A binder for this site on the RNA-binding protein Hfq from Variovorax paradoxus faced a mixed chemical problem. Hydrophobic side chains from a helix, neighbouring strands and a loop lay among polar side chains and exposed backbone groups, and covering the first kind risked cutting the others off from water. All structures and binding changes described here were predicted by computation, not observed in experiments.

Target sequence: MSNKGQLLQDPFLNTLRREHVPVSIYLVNGIKLQGQIESFDQYVVLLRNTVTQMVYKHAISTIVPGRAVNFSAAENDDAAA

Starting sequence of the 87-residue minibinder: SKEFEKSKESVLKRAKEIILDDEELEKRVIEVLKEIDEDEFQRLEGAFLWIYDNFLNVMPNASEKEKKEYRKKMRKRLRKLLDIMFN

The binder's third helix made most of the starting contacts. Its Trp50 lay against target Gln9, Leu13, Lys57, Ile60, Thr62 and Ile63, while binder Asp53 and Asn54 formed hydrogen bonds around target Gln9. From the fourth helix, Arg77, Ile84 and Met85 met target Ser61, Tyr26 and Val64, respectively. Each mutant of the binder was compared with its parent, the best design up to that point.

Predicted binding after Val58Ala/Pro60Glu was about the same. Neither third-helix position had held a steady contact, and although Glu60 formed a salt bridge with target Lys4, the parent was kept. Exposed charge pairs often yield little because water already solvates both partners.

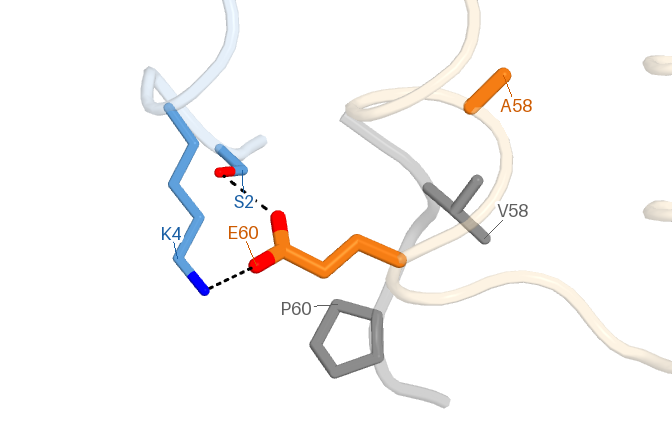
Pro60Glu and Val58Ala with target Ser2 and Lys4, showing old side chains in gray, new ones in orange and target residues in blue. Each close-up shows one of several predicted models, with close polar atoms joined by dashes; a bond that most other predictions lack is treated as absent in the text.

For Gln42Leu/Asn54Asp, computed affinity rose, and this mutant became the parent. Leu42 kept the glutamine's packing against target Ala68 and Val69 and added a backbone hydrogen bond to Val69, while Asp54 preserved the bond to target Gln9. Binder Arg77 also gained a bond to the backbone of target Ser61. Leucine plausibly suited its nonpolar neighbours, but the two substitutions could not be judged separately.

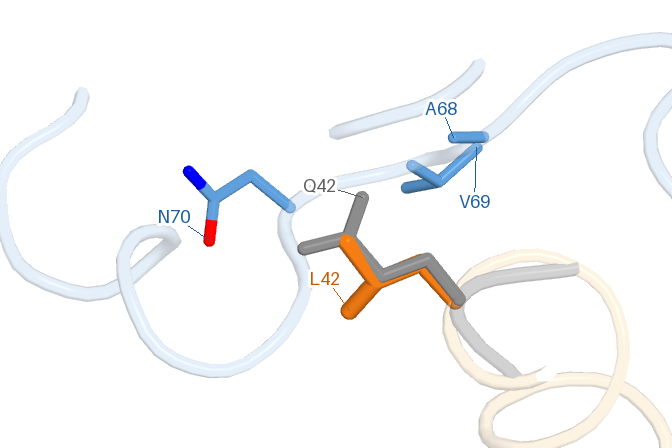
Gln42Leu with target Ala68, Val69 and Asn70.

No appreciable effect on affinity was expected from Val58Ala/Lys73Glu. Neither position engaged the target steadily before or after. Binder Arg77 lost its hydrogen bonds to the backbone of target Ile60 and Ser61, apparently at little cost.

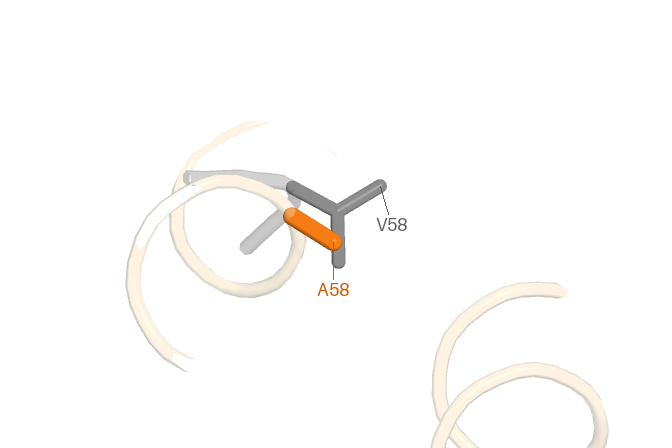
Val58Ala, with no target residue near enough to draw.

Changing the binder by Trp50Asn/Asn57Ser severely impaired predicted binding. No reliable bound arrangement emerged. Asn57 had only grazed target Gln9's helical neighbour Gly5, whereas Trp50 had spanned the target's helix and strand, so losing the large ring was the likelier cause.

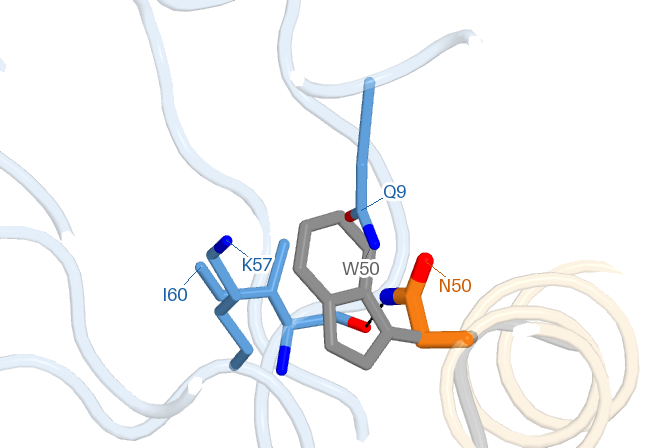
Trp50Asn with target Gln9, Lys57 and Ile60, the parent overlaid on the mutant's pose.

In the Trp50His/Met85Trp mutant, modelled recognition of the target was far poorer than in the parent. Again the binder could not be placed with confidence. Histidine may have been too small and polar to replace Trp50, or the new tryptophan too bulky where Met85 had rested on target Val64.

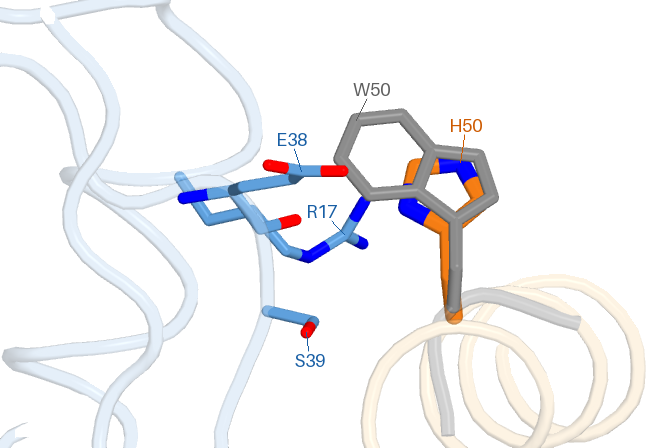
Trp50His with target Arg17, Glu38 and Ser39, the parent overlaid on the mutant's pose.

Binding after Ser10Glu/Val11Leu/Asp54Asn was predicted to be weaker. The two first-helix positions had no lasting contacts, and Asn54 still bonded to target Gln9. Elsewhere, despite some new contacts, binder Leu49 came away from target Leu8 and Phe71, and binder Leu42 lost its backbone bond. This hinted that aspartate was preferable at 54, without isolating it.

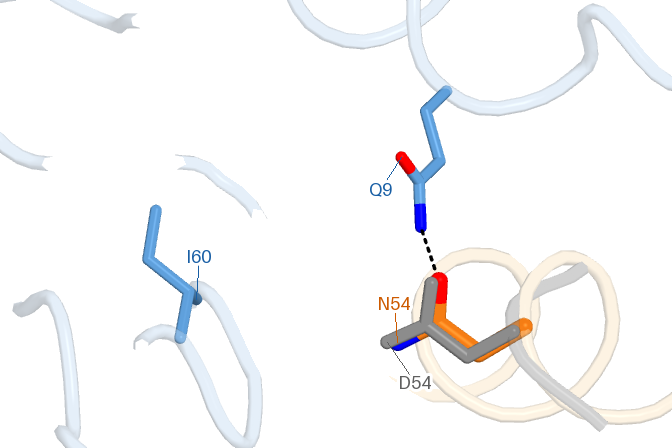
Asp54Asn with target Gln9 and Ile60.

For Phe4Leu/Asp53Gly, modelled affinity rose slightly, and both substitutions were carried forward. Position 4, in the first helix, made no steady contact. Asp53 had bonded to the backbone of target Leu8 and Gln9, which glycine merely brushed, but binder Tyr52 now packed against Leu8 and binder Asn57 bonded to the backbone of target Lys4. Removing a side chain may have let its neighbours settle closer.

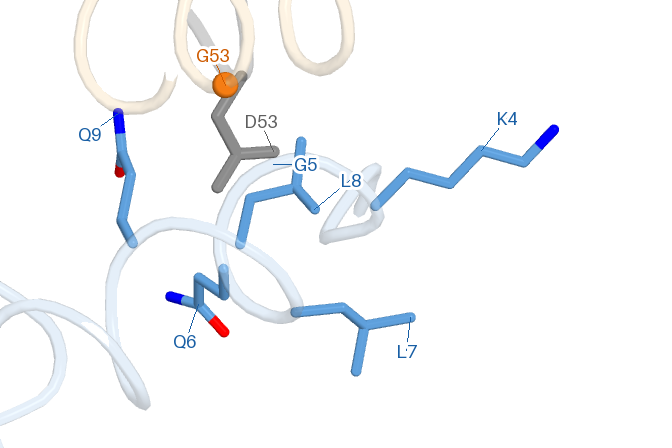
Asp53Gly with the target segment from Lys4 to Gln9.

The predicted effect of Gly46Asn/Ile84Trp on affinity was strongly detrimental. There was no dependable pose to inspect. In the parent, Gly46 had lightly touched target Phe12 and Phe71, and Ile84 had lain against target Tyr26, so either enlargement might have crowded the interface.

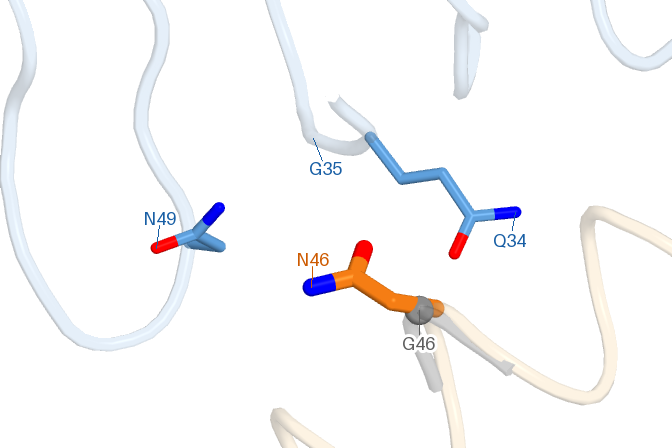
Gly46Asn with target Gln34, Gly35 and Asn49, the parent overlaid on the mutant's pose.

Introducing Arg14Leu/Gly53Gln slightly impaired computed binding. Position 14 lost a marginal contact with target Leu8. Gln53 bonded to the backbone of target Lys4, Leu7 and Leu8, but the contacts that binder Tyr52 and Asn57 had gained alongside glycine disappeared. The new hydrogen bonds seemed to displace interactions as much as add them.

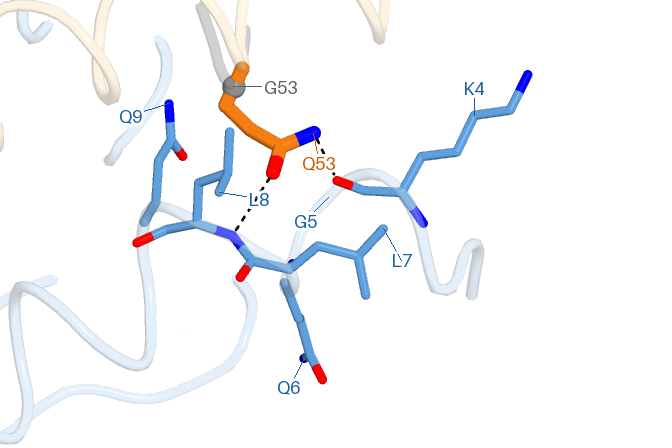
Gly53Gln with target residues Lys4 through Gln9.

In the Leu42Gln/Gly53Asp mutant, predicted recognition roughly equalled the parent's. Gln42 stayed against target Ala68 and bonded to target Asn70. Asp53 recovered its backbone bonds, while binder Tyr52 lost its packing and Asn57 its hydrogen bonds. Since both substitutions restored starting residues, neither Leu42 nor Gly53 appeared essential, though both remained in the parent.

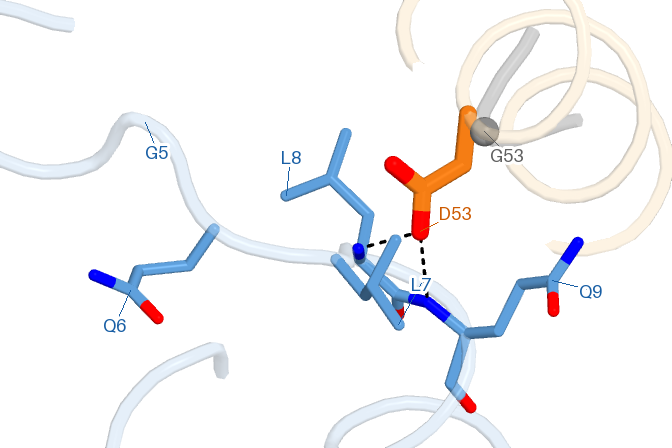
Gly53Asp with target residues Gly5 through Gln9.

Modelled binding after Ala47Glu/Ile51Leu/Pro60Leu was far weaker. The complex no longer had a trustworthy geometry. Ala47 had sat against target Val64 with its backbone bonded to target Thr62, a close approach that probably left little room for glutamate. The changes at Ile51, which had also met Thr62, and at the peripheral Pro60 could have contributed.

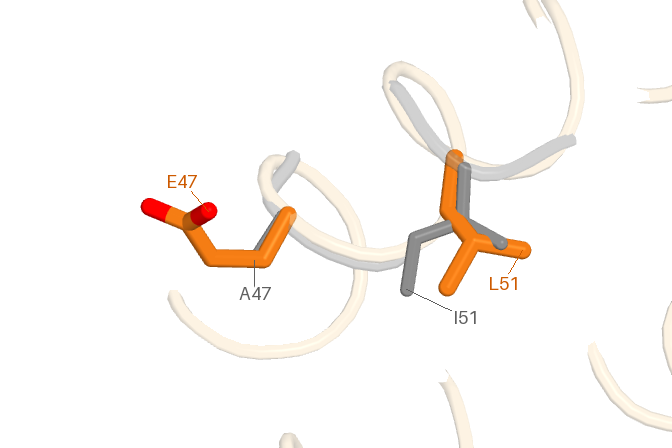
Ala47Glu and Ile51Leu, the parent overlaid on the mutant's pose, with no target residue near enough to draw.

For Ile51Met/Tyr70Phe, computed affinity stayed level. Methionine covered target Thr62 as isoleucine had, and position 70 in the fourth helix remained out of steady contact. A new salt bridge from binder Arg14 to target Asp77 came with lost hydrogen bonds from binder Asn57 and Arg77.

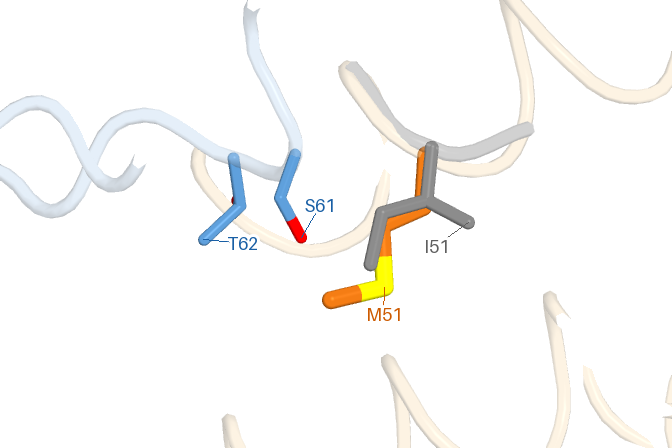
Ile51Met with target Ser61 and Thr62.

The expected effect of Asp39Trp/Gly53Gln/Ile84Val on affinity was detrimental. Trp39 extended the packing on target Ala68 to Arg67, and the smaller Val84 still reached target Tyr26. Gln53 bonded to the backbone of target Leu8, again with loss of the binder's Tyr52 packing and Asn57 hydrogen bonds. That repetition cast suspicion on glutamine, although it was not tested alone.

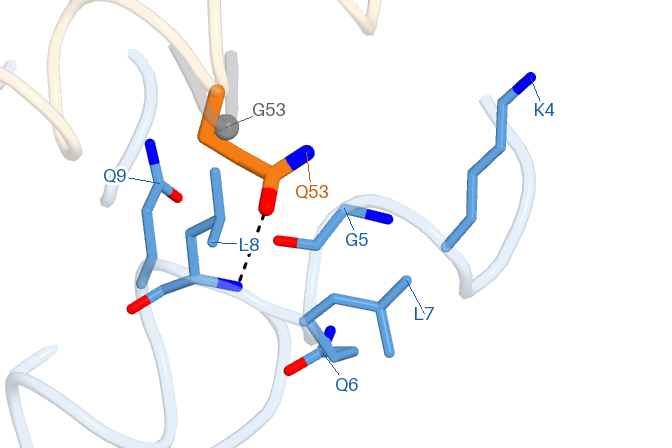
Gly53Gln beside the target stretch from Lys4 to Gln9.

Altering the binder by Tyr52Trp/Ile84Trp had no net effect on predicted binding. Trp52 only skimmed target Leu8, where tyrosine had packed, while Trp84 kept target Tyr26 and added Ser61 and Thr62. Tryptophan could therefore fit at 84, which pointed to Gly46Asn as the likelier problem in Gly46Asn/Ile84Trp.

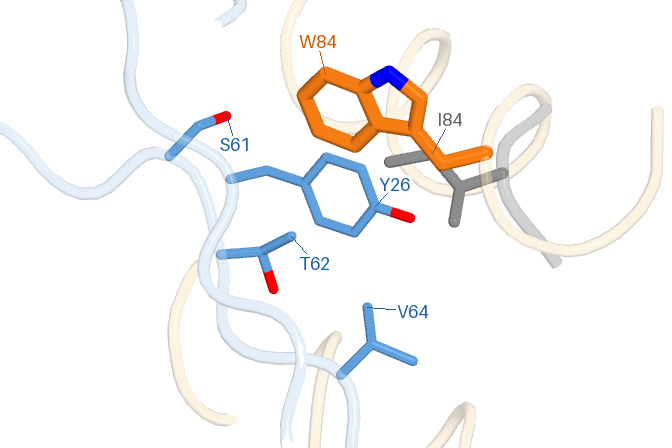
Ile84Trp with target Tyr26, Ser61, Thr62 and Val64.

In the Ser7Leu/Gly53Asn/Lys80Ser mutant, computed recognition was similar to the parent's. Positions 7 and 80 made glancing contacts at most. Asn53 hydrogen-bonded to target Gln6, Leu8 and Gln9, but binder Tyr52 again left Leu8. Like aspartate, asparagine seemed to offer an even trade for glycine.

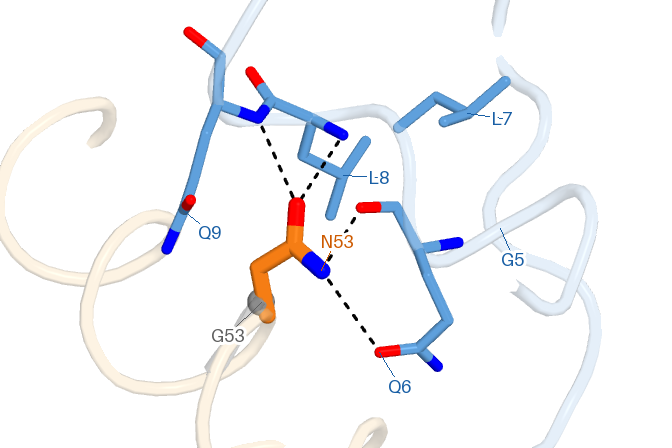
Gly53Asn with target residues Gly5 through Gln9.

Binding after Leu42Trp/Trp50Phe was predicted to be about the same. Trp42 kept target Ala68 and also reached Asn70. Phe50 gave up target Leu13, Lys57 and Thr62 but retained Gln9, Ile60 and Ile63 and picked up Phe12. Set beside the asparagine and histidine mutants, this suggested that a large hydrophobic ring mattered more than tryptophan specifically.

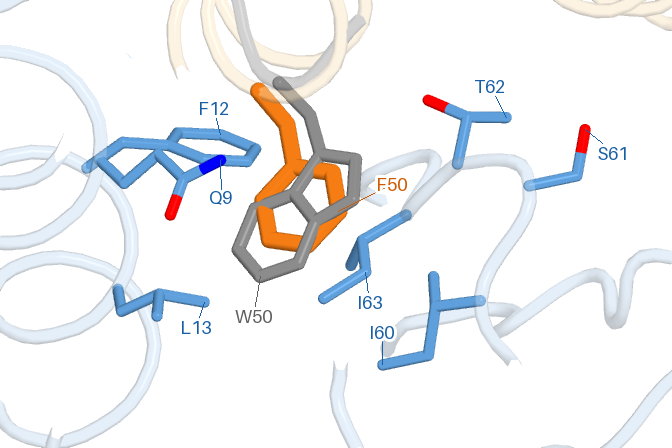
Trp50Phe with target Gln9, Phe12, Leu13 and Ile60 through Ile63.

For Ser10Glu/Asp37Glu/Glu45Lys, predicted affinity rose slightly, making this mutant the parent. Position 10 and loop position 37 had no steady contacts in either form, and position 45 gained only a faint touch on target Phe71. The contacts did not explain the gain.

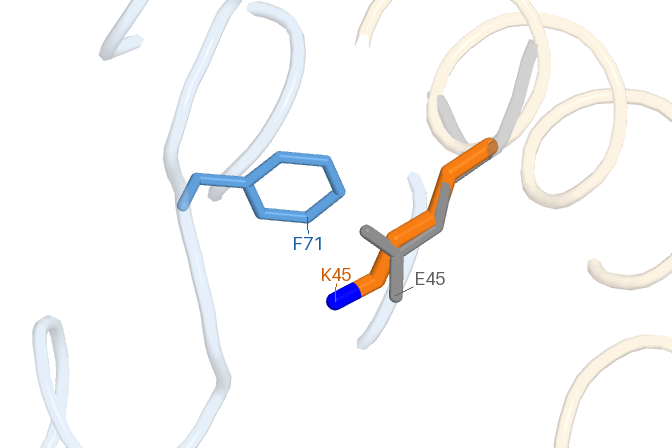
Glu45Lys with target Phe71.

Essentially no effect on affinity was expected from Lys34Glu/Asn57Asp/Lys80Asn, and the parent was retained. Asp57 kept the asparagine's bond to the backbone of target Gly5 and added packing there. Position 34 in the second helix stayed off the interface, and position 80 lost a slight contact with target Gly30. Binder Glu10 approached the like-charged target Asp78 without an evident net penalty.

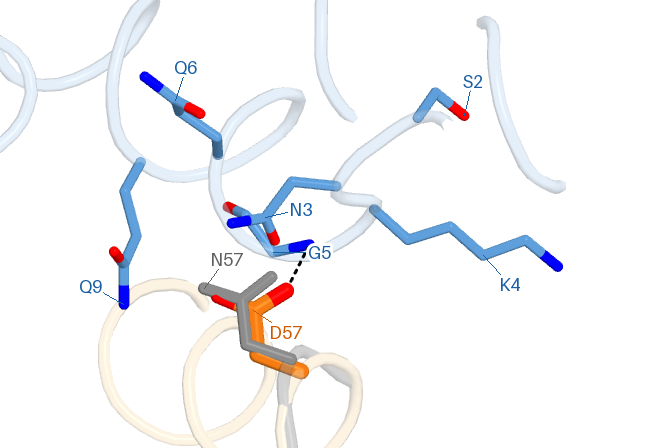
Asn57Asp with target Ser2 through Gln6, and Gln9.

The best design overall carried Phe4Leu/Ser10Glu/Asp37Glu/Gln42Leu/Glu45Lys/Asp53Gly/Asn54Asp. Its interface was modelled with confidence, and its predicted binding was far better than that of the starting design.

Final sequence: SKELEKSKEEVLKRAKEIILDDEELEKRVIEVLKEIEEDEFLRLKGAFLWIYGDFLNVMPNASEKEKKEYRKKMRKRLRKLLDIMFN

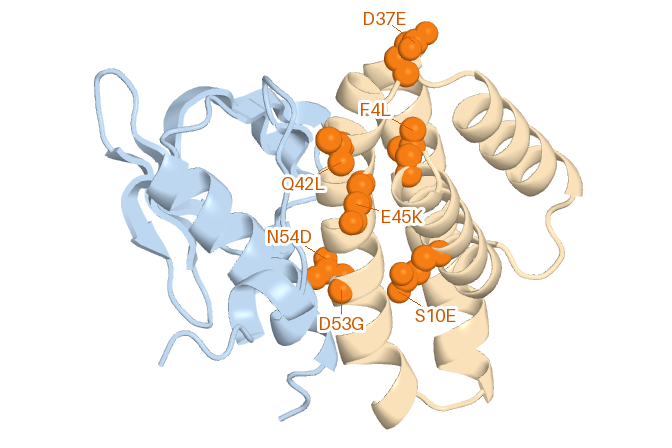
The whole final complex, with the target in pale blue, the binder in pale orange and side chains that differ from the start as orange spheres.

Taken together, the predictions favored a binder whose third helix placed a large hydrophobic ring, tryptophan or phenylalanine, at position 50, between target Gln9, Ile60 and Ile63. They appeared to favor small residues at binder positions 46 and 47, and aspartate at 54 facing target Gln9. Nonpolar packing surrounded this centre, with binder Leu42 on target Ala68, Leu49 on target Phe71, isoleucine or methionine at 51 on target Thr62, and Tyr52 on target Leu8. The fourth helix supplied Arg77 at target Ser61, isoleucine or tryptophan at 84 against target Tyr26, and Met85 on target Val64.

The predictions argued most strongly against mutants with smaller polar residues at 50 or larger polar ones at 46 or 47. Position 53 accepted glycine, aspartate or asparagine, whereas both mutants with glutamine fared worse. These preferences remained inferences because the substitutions came in groups, and extra hydrogen bonds or peripheral salt bridges were no reliable sign of stronger predicted binding.